The target was the UPF0033 domain-containing protein from Actinomycetes.

Target sequence: MSGADESEVVDARGERCPLPVIRLARRVAERPHLRFVTVLATDPAAAHDVPAWCRMRGHRFVEARAEDGHTAYVVEVVRPSRPAAGP

Starting minibinder: GLSSEEKEEILREYFEILKELAKPYKDYEKMIESVIEELAKEGFPPEQIAEFRKEFLKVVEEIKKQ

The two are predicted to dock like this:
């Protein structure tokens, strides 16, 4: 089985802004084959922070899912394959 | 341990995150304190942490002018 659907969960419940995004960014950097990351967070700022980071890095913010006692933020990791505009 | 190059990449990423997420309605002191504490746990030298804090305070000052 290929690893085409690599997915991981990052638990940042109880951590204050900007730590949920810090955890997300480190996991994406540490796992070059990761395609999806779900961040669990309780800080209300994450609702703005996770999409903002996705825009900054060119990742896709998929959804925020209200769960029992926290929110799950689903991110699709978009990696450049080859720059279309570069020489 | 992290190499010097890896530490610089991490500092750059954390700084860019802080800068992107710093909005007028946020508690900047708590934001920077959380990141500074994390950098210390990750073994960054105090000199690098102090420079990072100094640079972010400049960003806060710019935000306050808005």

Nothing was measured in the lab; all structures and effects on binding are a model's predictions.

The first mutant, E20→D/M31→H, scored far below the starting design. Binder E20 had rested against target M56, and binder M31 against target C17 and P18. The mutant could not be placed reliably on the target, so there were no new contacts to show which replacement was responsible.

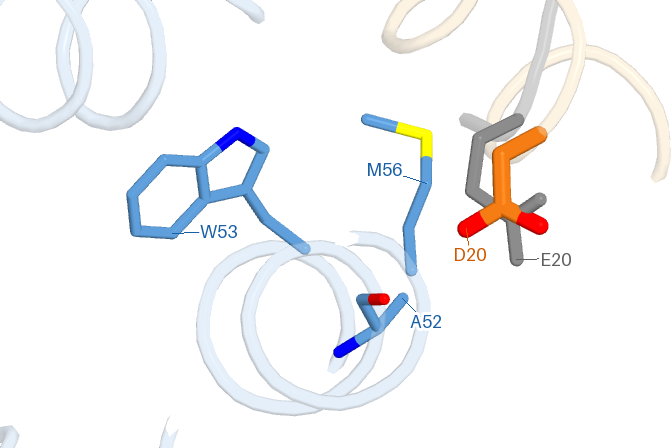
E20→D laid onto the earlier pose near target A52, W53 and M56, with the old side chain gray, the new one orange and target residues blue. Each close-up shows one of several predicted models, with close polar atoms joined by dashes; the text goes by what most predictions agree on, which may be fewer bonds.

Y14→D/K30→E was predicted to weaken binding. Binder Y14 had lain against target I22 and R26, hydrogen bonding to the arginine. Aspartate kept the I22 contact and formed a salt bridge with R26, while binder position 30 only grazed target R16 either way. Elsewhere, binder E16 lost its salt bridge to target R57 and binder L21 left target V21, which may have contributed.

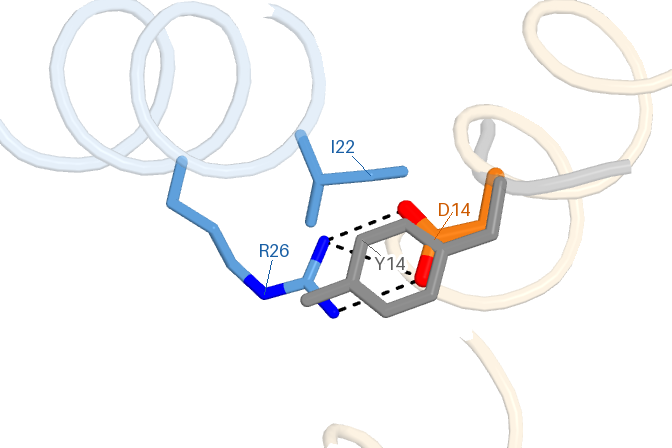
Y14→D beside target I22 and R26.

With L21→A/K30→E, the design scored far below the start. Binder L21 had contacted target V21 and D49, whereas alanine only brushed target C17 and P18. Binder E30 gained a salt bridge to target R16, but the pose shifted and binder E20 came off target M56. In this background, the leucine may have helped seat the binder.

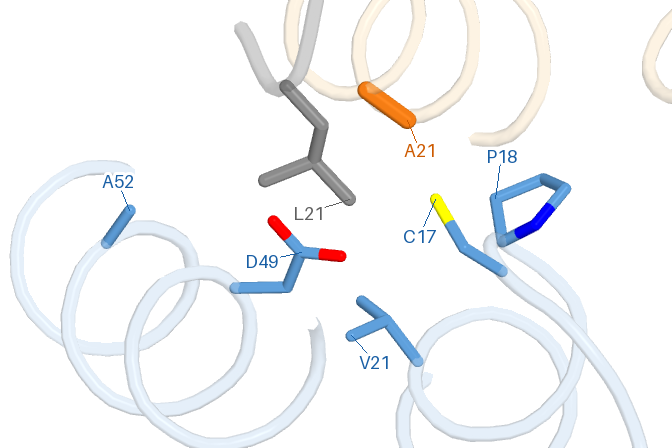
L21→A with target C17, P18, V21, D49 and A52.

L21→Q/Y25→H was predicted to weaken binding greatly. It put a polar amide where leucine had met target V21, and changed a binder loop residue that had hardly reached target H48. No dependable pose emerged, leaving the cause uncertain.

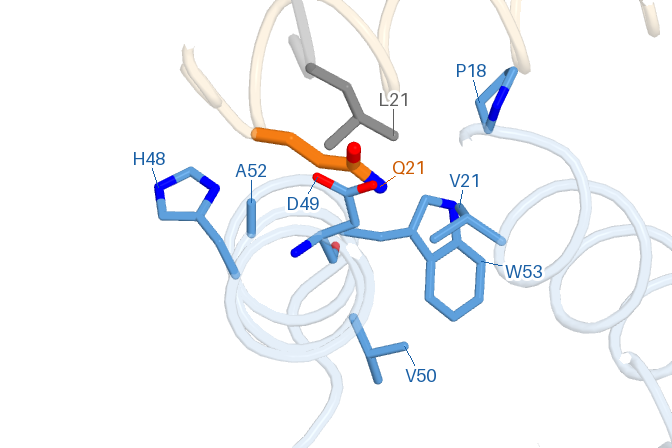
L21→Q laid onto the earlier pose, near target P18, V21, D49 and W53.

E13→F/K30→H scored far below the starting design. Binder E13 had touched target A25, hydrogen bonded to W53 and formed a salt bridge with R57. Phenylalanine lay against target A25 and R26 but could make neither polar bond, and binder I17 lost target V21 and W53. Those losses probably outweighed new contacts from binder Y25 and S34 to target C17. Binder H30 remained peripheral.

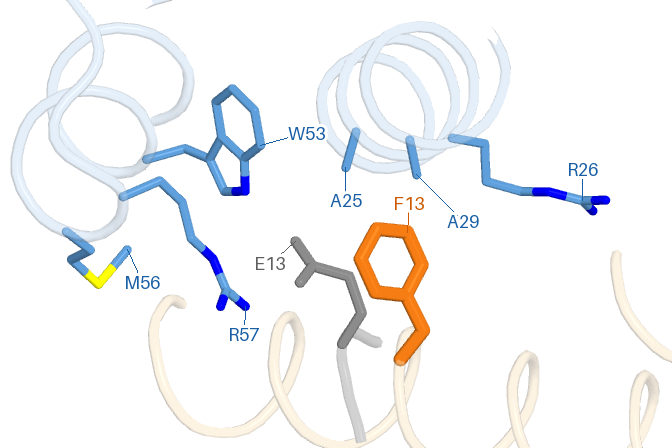
E13→F among target A25, R26, W53 and R57.

The mutant I17→V/E38→D was predicted to weaken binding. Valine, one carbon smaller, kept target V21 and I22 but no longer reached W53. Binder D38 preserved the salt bridge to target R23 and added contact with L19. That made the valine the likelier cause, although binder E16 also lost its bridge to target R57.

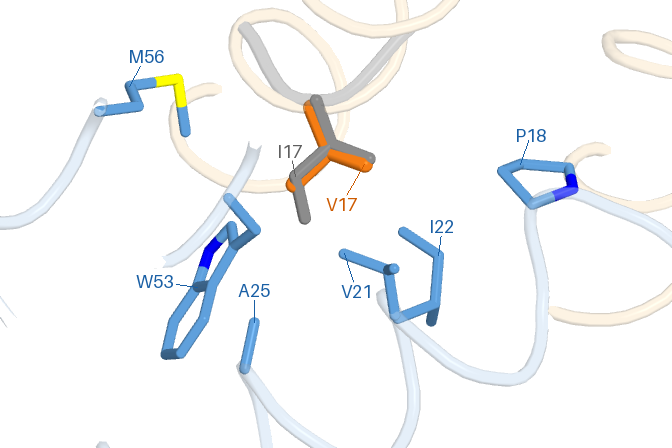
I17→V facing target P18, V21, I22 and W53.

E16→D/Y25→H scored above the start and became the current lead. The shorter acid retained target M56 and the salt bridge to R57, and now also nestled against that arginine. Binder H25 had no stable target contact at this stage. A closer fit at R57 was a plausible reason, but neither replacement was tested alone.

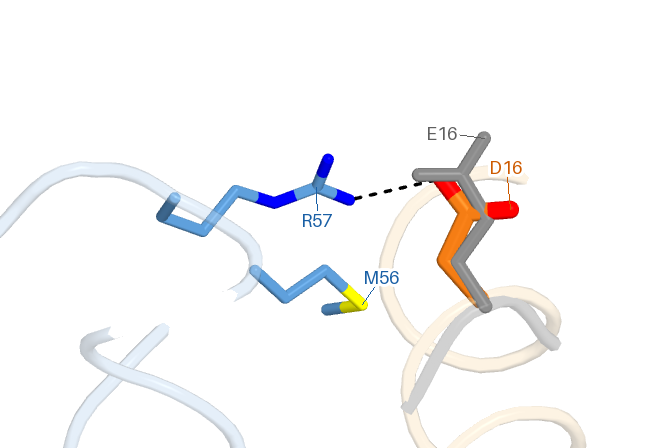
E16→D next to target M56 and R57.

Adding E20→L/E42→L was predicted to strengthen binding, and both replacements were carried forward. Where glutamate had touched only target M56, binder L20 covered A52, W53 and M56, a nonpolar patch well suited to leucine. Binder L42 gave up the salt bridge to target R26, and binder Y14 lost its hydrogen bond there. Binder L21 moved from target V21 to P18, and binder H25 now met target C17 and A45 and hydrogen bonded to D49. The new contacts apparently outweighed the losses.

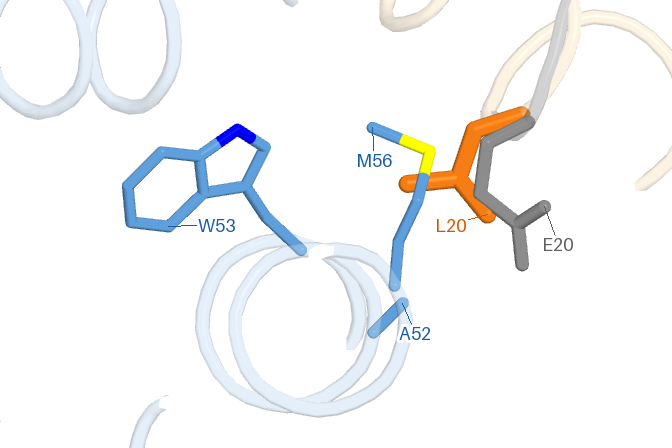
E20→L with target A52, W53 and M56.

Y14→I/H25→M scored far below the current lead. Isoleucine held target I22 but not R26, which binder I10 also released. Methionine kept none of the histidine's contacts, and neighboring binder P24 left target H48. Loosening both the first helix and the loop could explain the size of the drop.

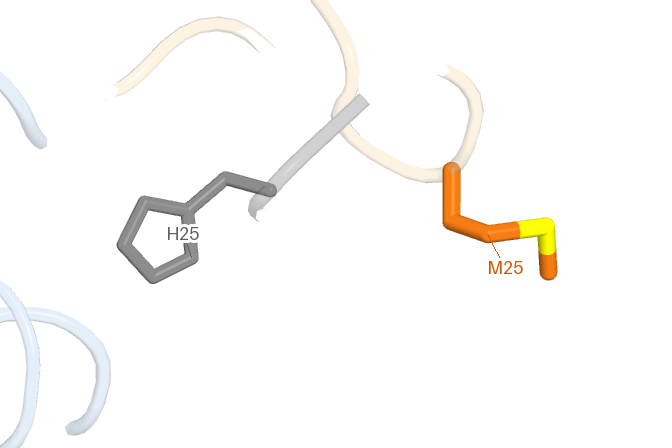
H25→M, with the old binder laid onto the new pose and no target residue near enough to draw.

For I10→Y/K30→E, the prediction was weaker binding. Binder E30 turned a like-charge encounter with target R16 into a salt bridge. However, binder Y10 only skimmed target R26, A29 and E30, where isoleucine had sat against R26, and binder Y14 lost that arginine too. The better charge match was evidently not enough.

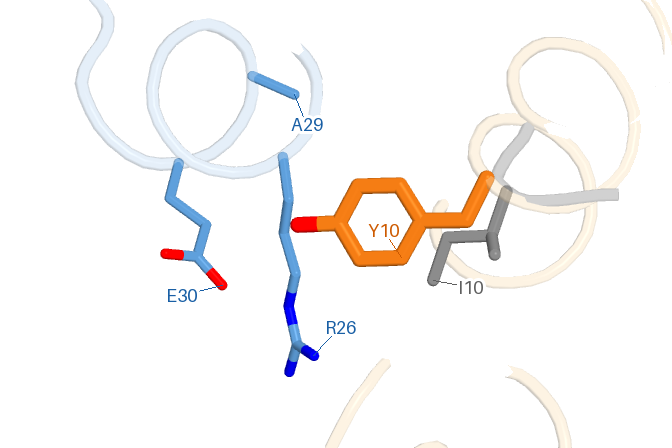
I10→Y near target R26, A29 and E30.

I10→Y/I36→V scored below the current lead. This time the tyrosine contacted target R26 and hydrogen bonded to target E30, while binder position 36 had no lasting target contact before or after. Binder Y14 again lost target R26, and binder K41 approached the similarly charged target R23, either of which could have offset the new bond.

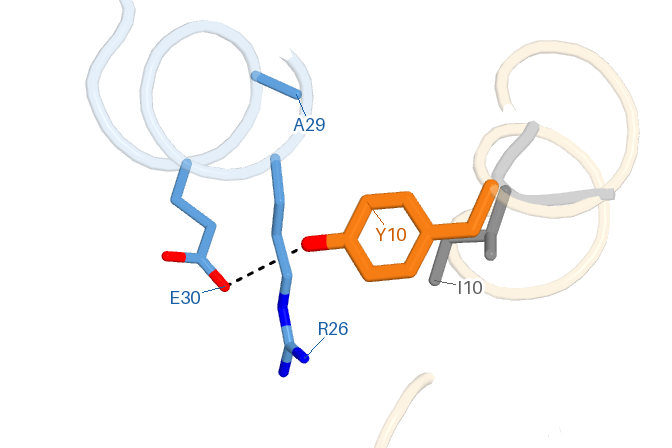
I10→Y alongside target R26, A29 and E30.

I10→Y/S34→N was predicted to weaken binding. The tyrosine again met target R26 and E30, and binder N34 kept target L19 while hydrogen bonding to the C17 backbone. Only the contact between binder H25 and target C17 was lost, so the contacts explained little. All three mutants carrying Y10 had fallen short, which cast suspicion on it without isolating it.

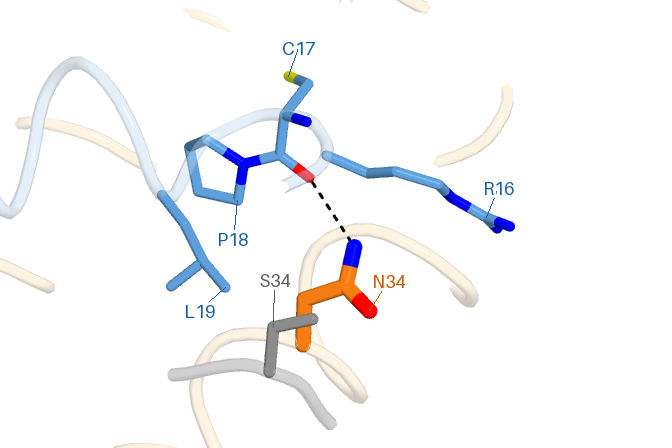
S34→N beside target R16, C17, P18 and L19.

The pair I17→W/H25→N scored far below the current lead and gave no trustworthy pose. Binder I17 had fitted among target V21, I22 and W53, where tryptophan may simply have been too large. Changing binder H25 also put the loop's contacts with target C17, A45 and D49 at risk.

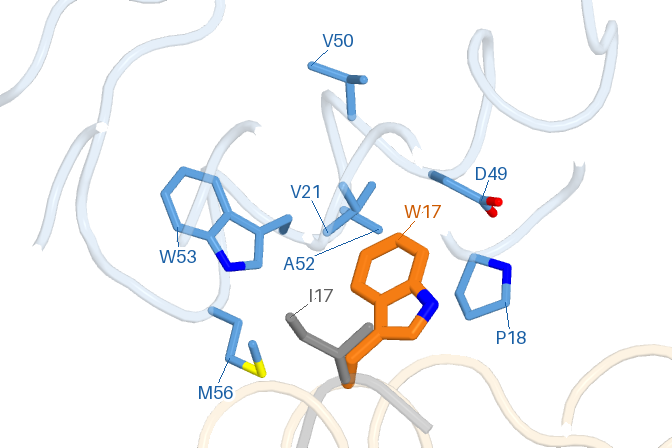
I17→W among target P18, V21, D49 and W53.

L20→F/K30→L was predicted to weaken binding. Phenylalanine retained target A52 and M56 but lost W53, suggesting that a flat ring fitted this patch less well than leucine. Binder L30 removed the positive charge near target R16, and binder K26 gained target C17 and a salt bridge to D49. Against that, binder L21, P24 and H25 lost target P18, H48 and C17, respectively.

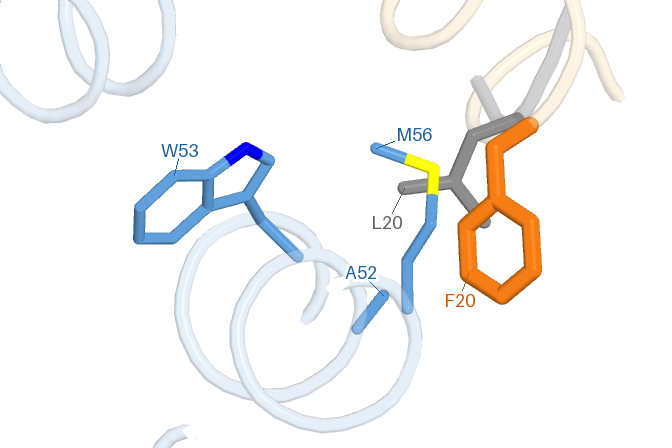
L20→F with target A52, W53 and M56.

L21→A/I32→L scored above the current lead and took its place. Alanine only brushed target C17, P18 and D49, and binder position 32 had no steady contact with either side chain. The gains were nearby: binder I17 reached target P18 and binder L20 reached target D49, although binder H25 kept only its hydrogen bond to that aspartate. L21→A had fared badly earlier, with a different partner and E20 still present. Perhaps a small residue here let its neighbors settle closer once L20 was in place, though L32 could also have helped from within the binder.

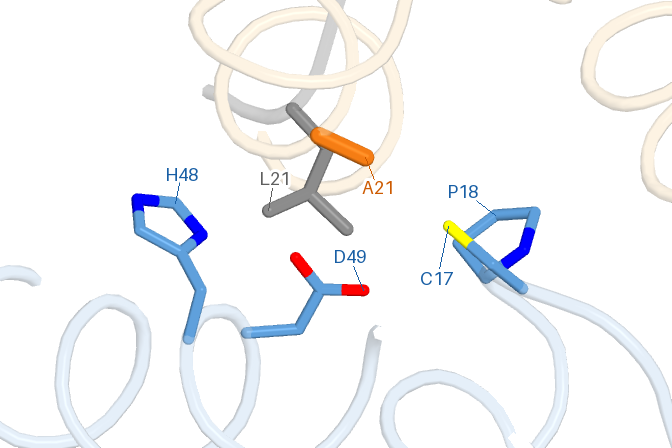
L21→A near target C17, P18, H48 and D49.

H25→S/M31→Q was predicted to weaken binding. Serine lost the histidine's contacts with target C17, A45 and D49. Glutamine still lay against target C17 and P18, but offered them a more polar surface than methionine had. Either replacement could have mattered, as could binder K41 drifting toward target R23.

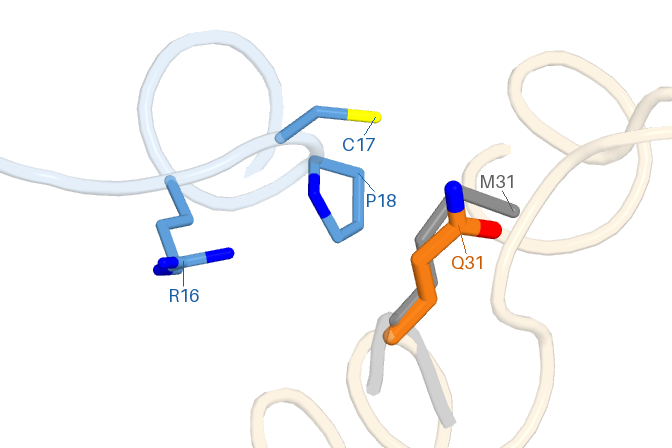
M31→Q beside target R16, C17 and P18.

D16→W/K30→W scored below the current lead. Binder W16 kept target M56 but could not form the salt bridge to R57, while binder W30 leaned on target R16 in place of the like-charged lysine. The binder loop also lost contacts with target C17, A45 and H48. The added bulk seemingly did not repay those losses.

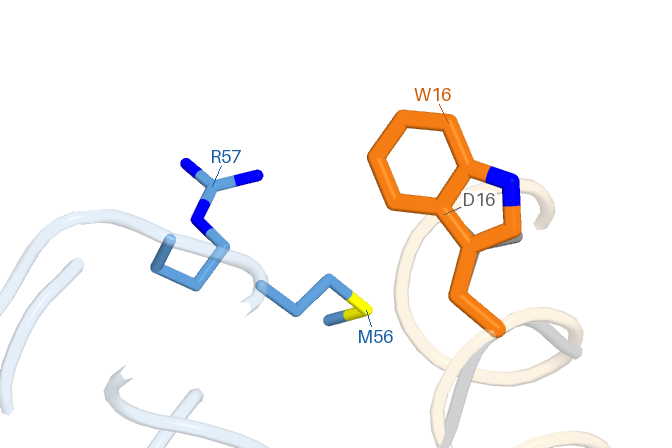
D16→W next to target M56 and R57.

Y14→D/K30→E, applied to the current lead, left predicted binding about unchanged. Aspartate again kept target I22 and exchanged the ring's contact with R26 for a salt bridge, and binder E30 removed the like charge near target R16. Unlike in the starting design, this pair cost no contacts elsewhere, which may be why it was tolerated. It was not kept.

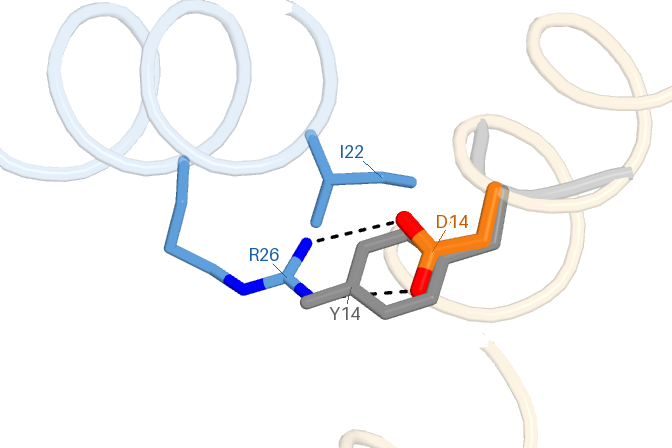
Y14→D with target I22 and R26.

P24→H/H25→V scored about level with the current lead and was not adopted. Valine held target C17 but lost A45 and the hydrogen bond to D49. Binder H24 kept the proline's contact with target H48 and picked up A45, so one loop position may have compensated for the other.

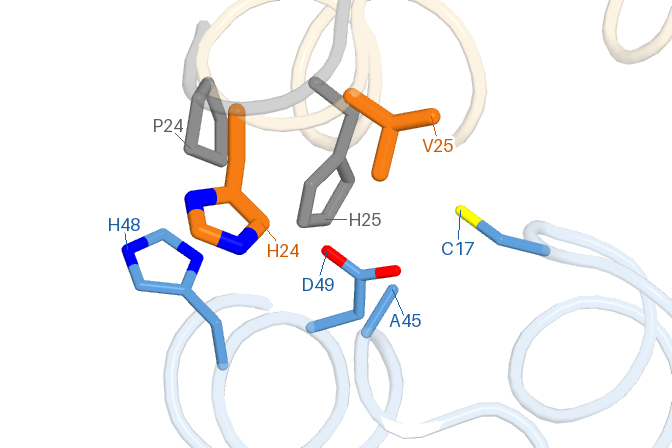
P24→H and H25→V with target C17, A45, H48 and D49.

The best design overall carried E16→D/E20→L/L21→A/Y25→H/I32→L/E42→L. It scored far above the start, and its interface was predicted with confidence.

Final sequence: GLSSEEKEEILREYFDILKLAAKPHKDYEKMLESVIEELAKLGFPPEQIAEFRKEFLKVVEEIKKQ

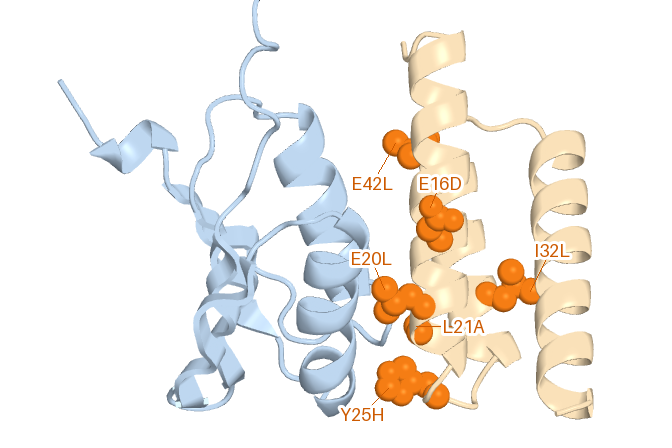
The whole final complex, with the target pale blue, the binder pale orange and side chains that differ from the start as orange spheres.

Taken together, the predictions favored medium-sized aliphatic side chains at the center of the interface: binder I17 against target P18, V21, I22 and W53, and binder L20 against target D49, A52, W53 and M56. Beside them, they favored acids at binder positions 13 and 16 to pair with target R57. Alanine at binder position 21 was favored only in the later background, together with L32.

Around that center, the preferred design had binder I10 and Y14 against target R26, and a loop touching target C17, A45 and H48, through either binder P24 and H25 or H24 and V25. On the second helix, nonpolar binder M31 and V35 covered target P18, binder S34 met target L19, and binder E38 paired with target R23. A salt bridge from binder position 42 to target R26 was dispensable.

Because replacements always came in pairs, the warnings are tentative. The predictions went against mutants with new aromatic rings at binder positions 10, 13, 16, 17 or 20, a smaller residue at 17, polar residues at 31, or a loop that let go of the target. No mutant that removed the like charge between binder K30 and target R16 scored above its lead, so the predictions favored preserving the central fit and the R57 salt bridges over adding polar bonds at the edge.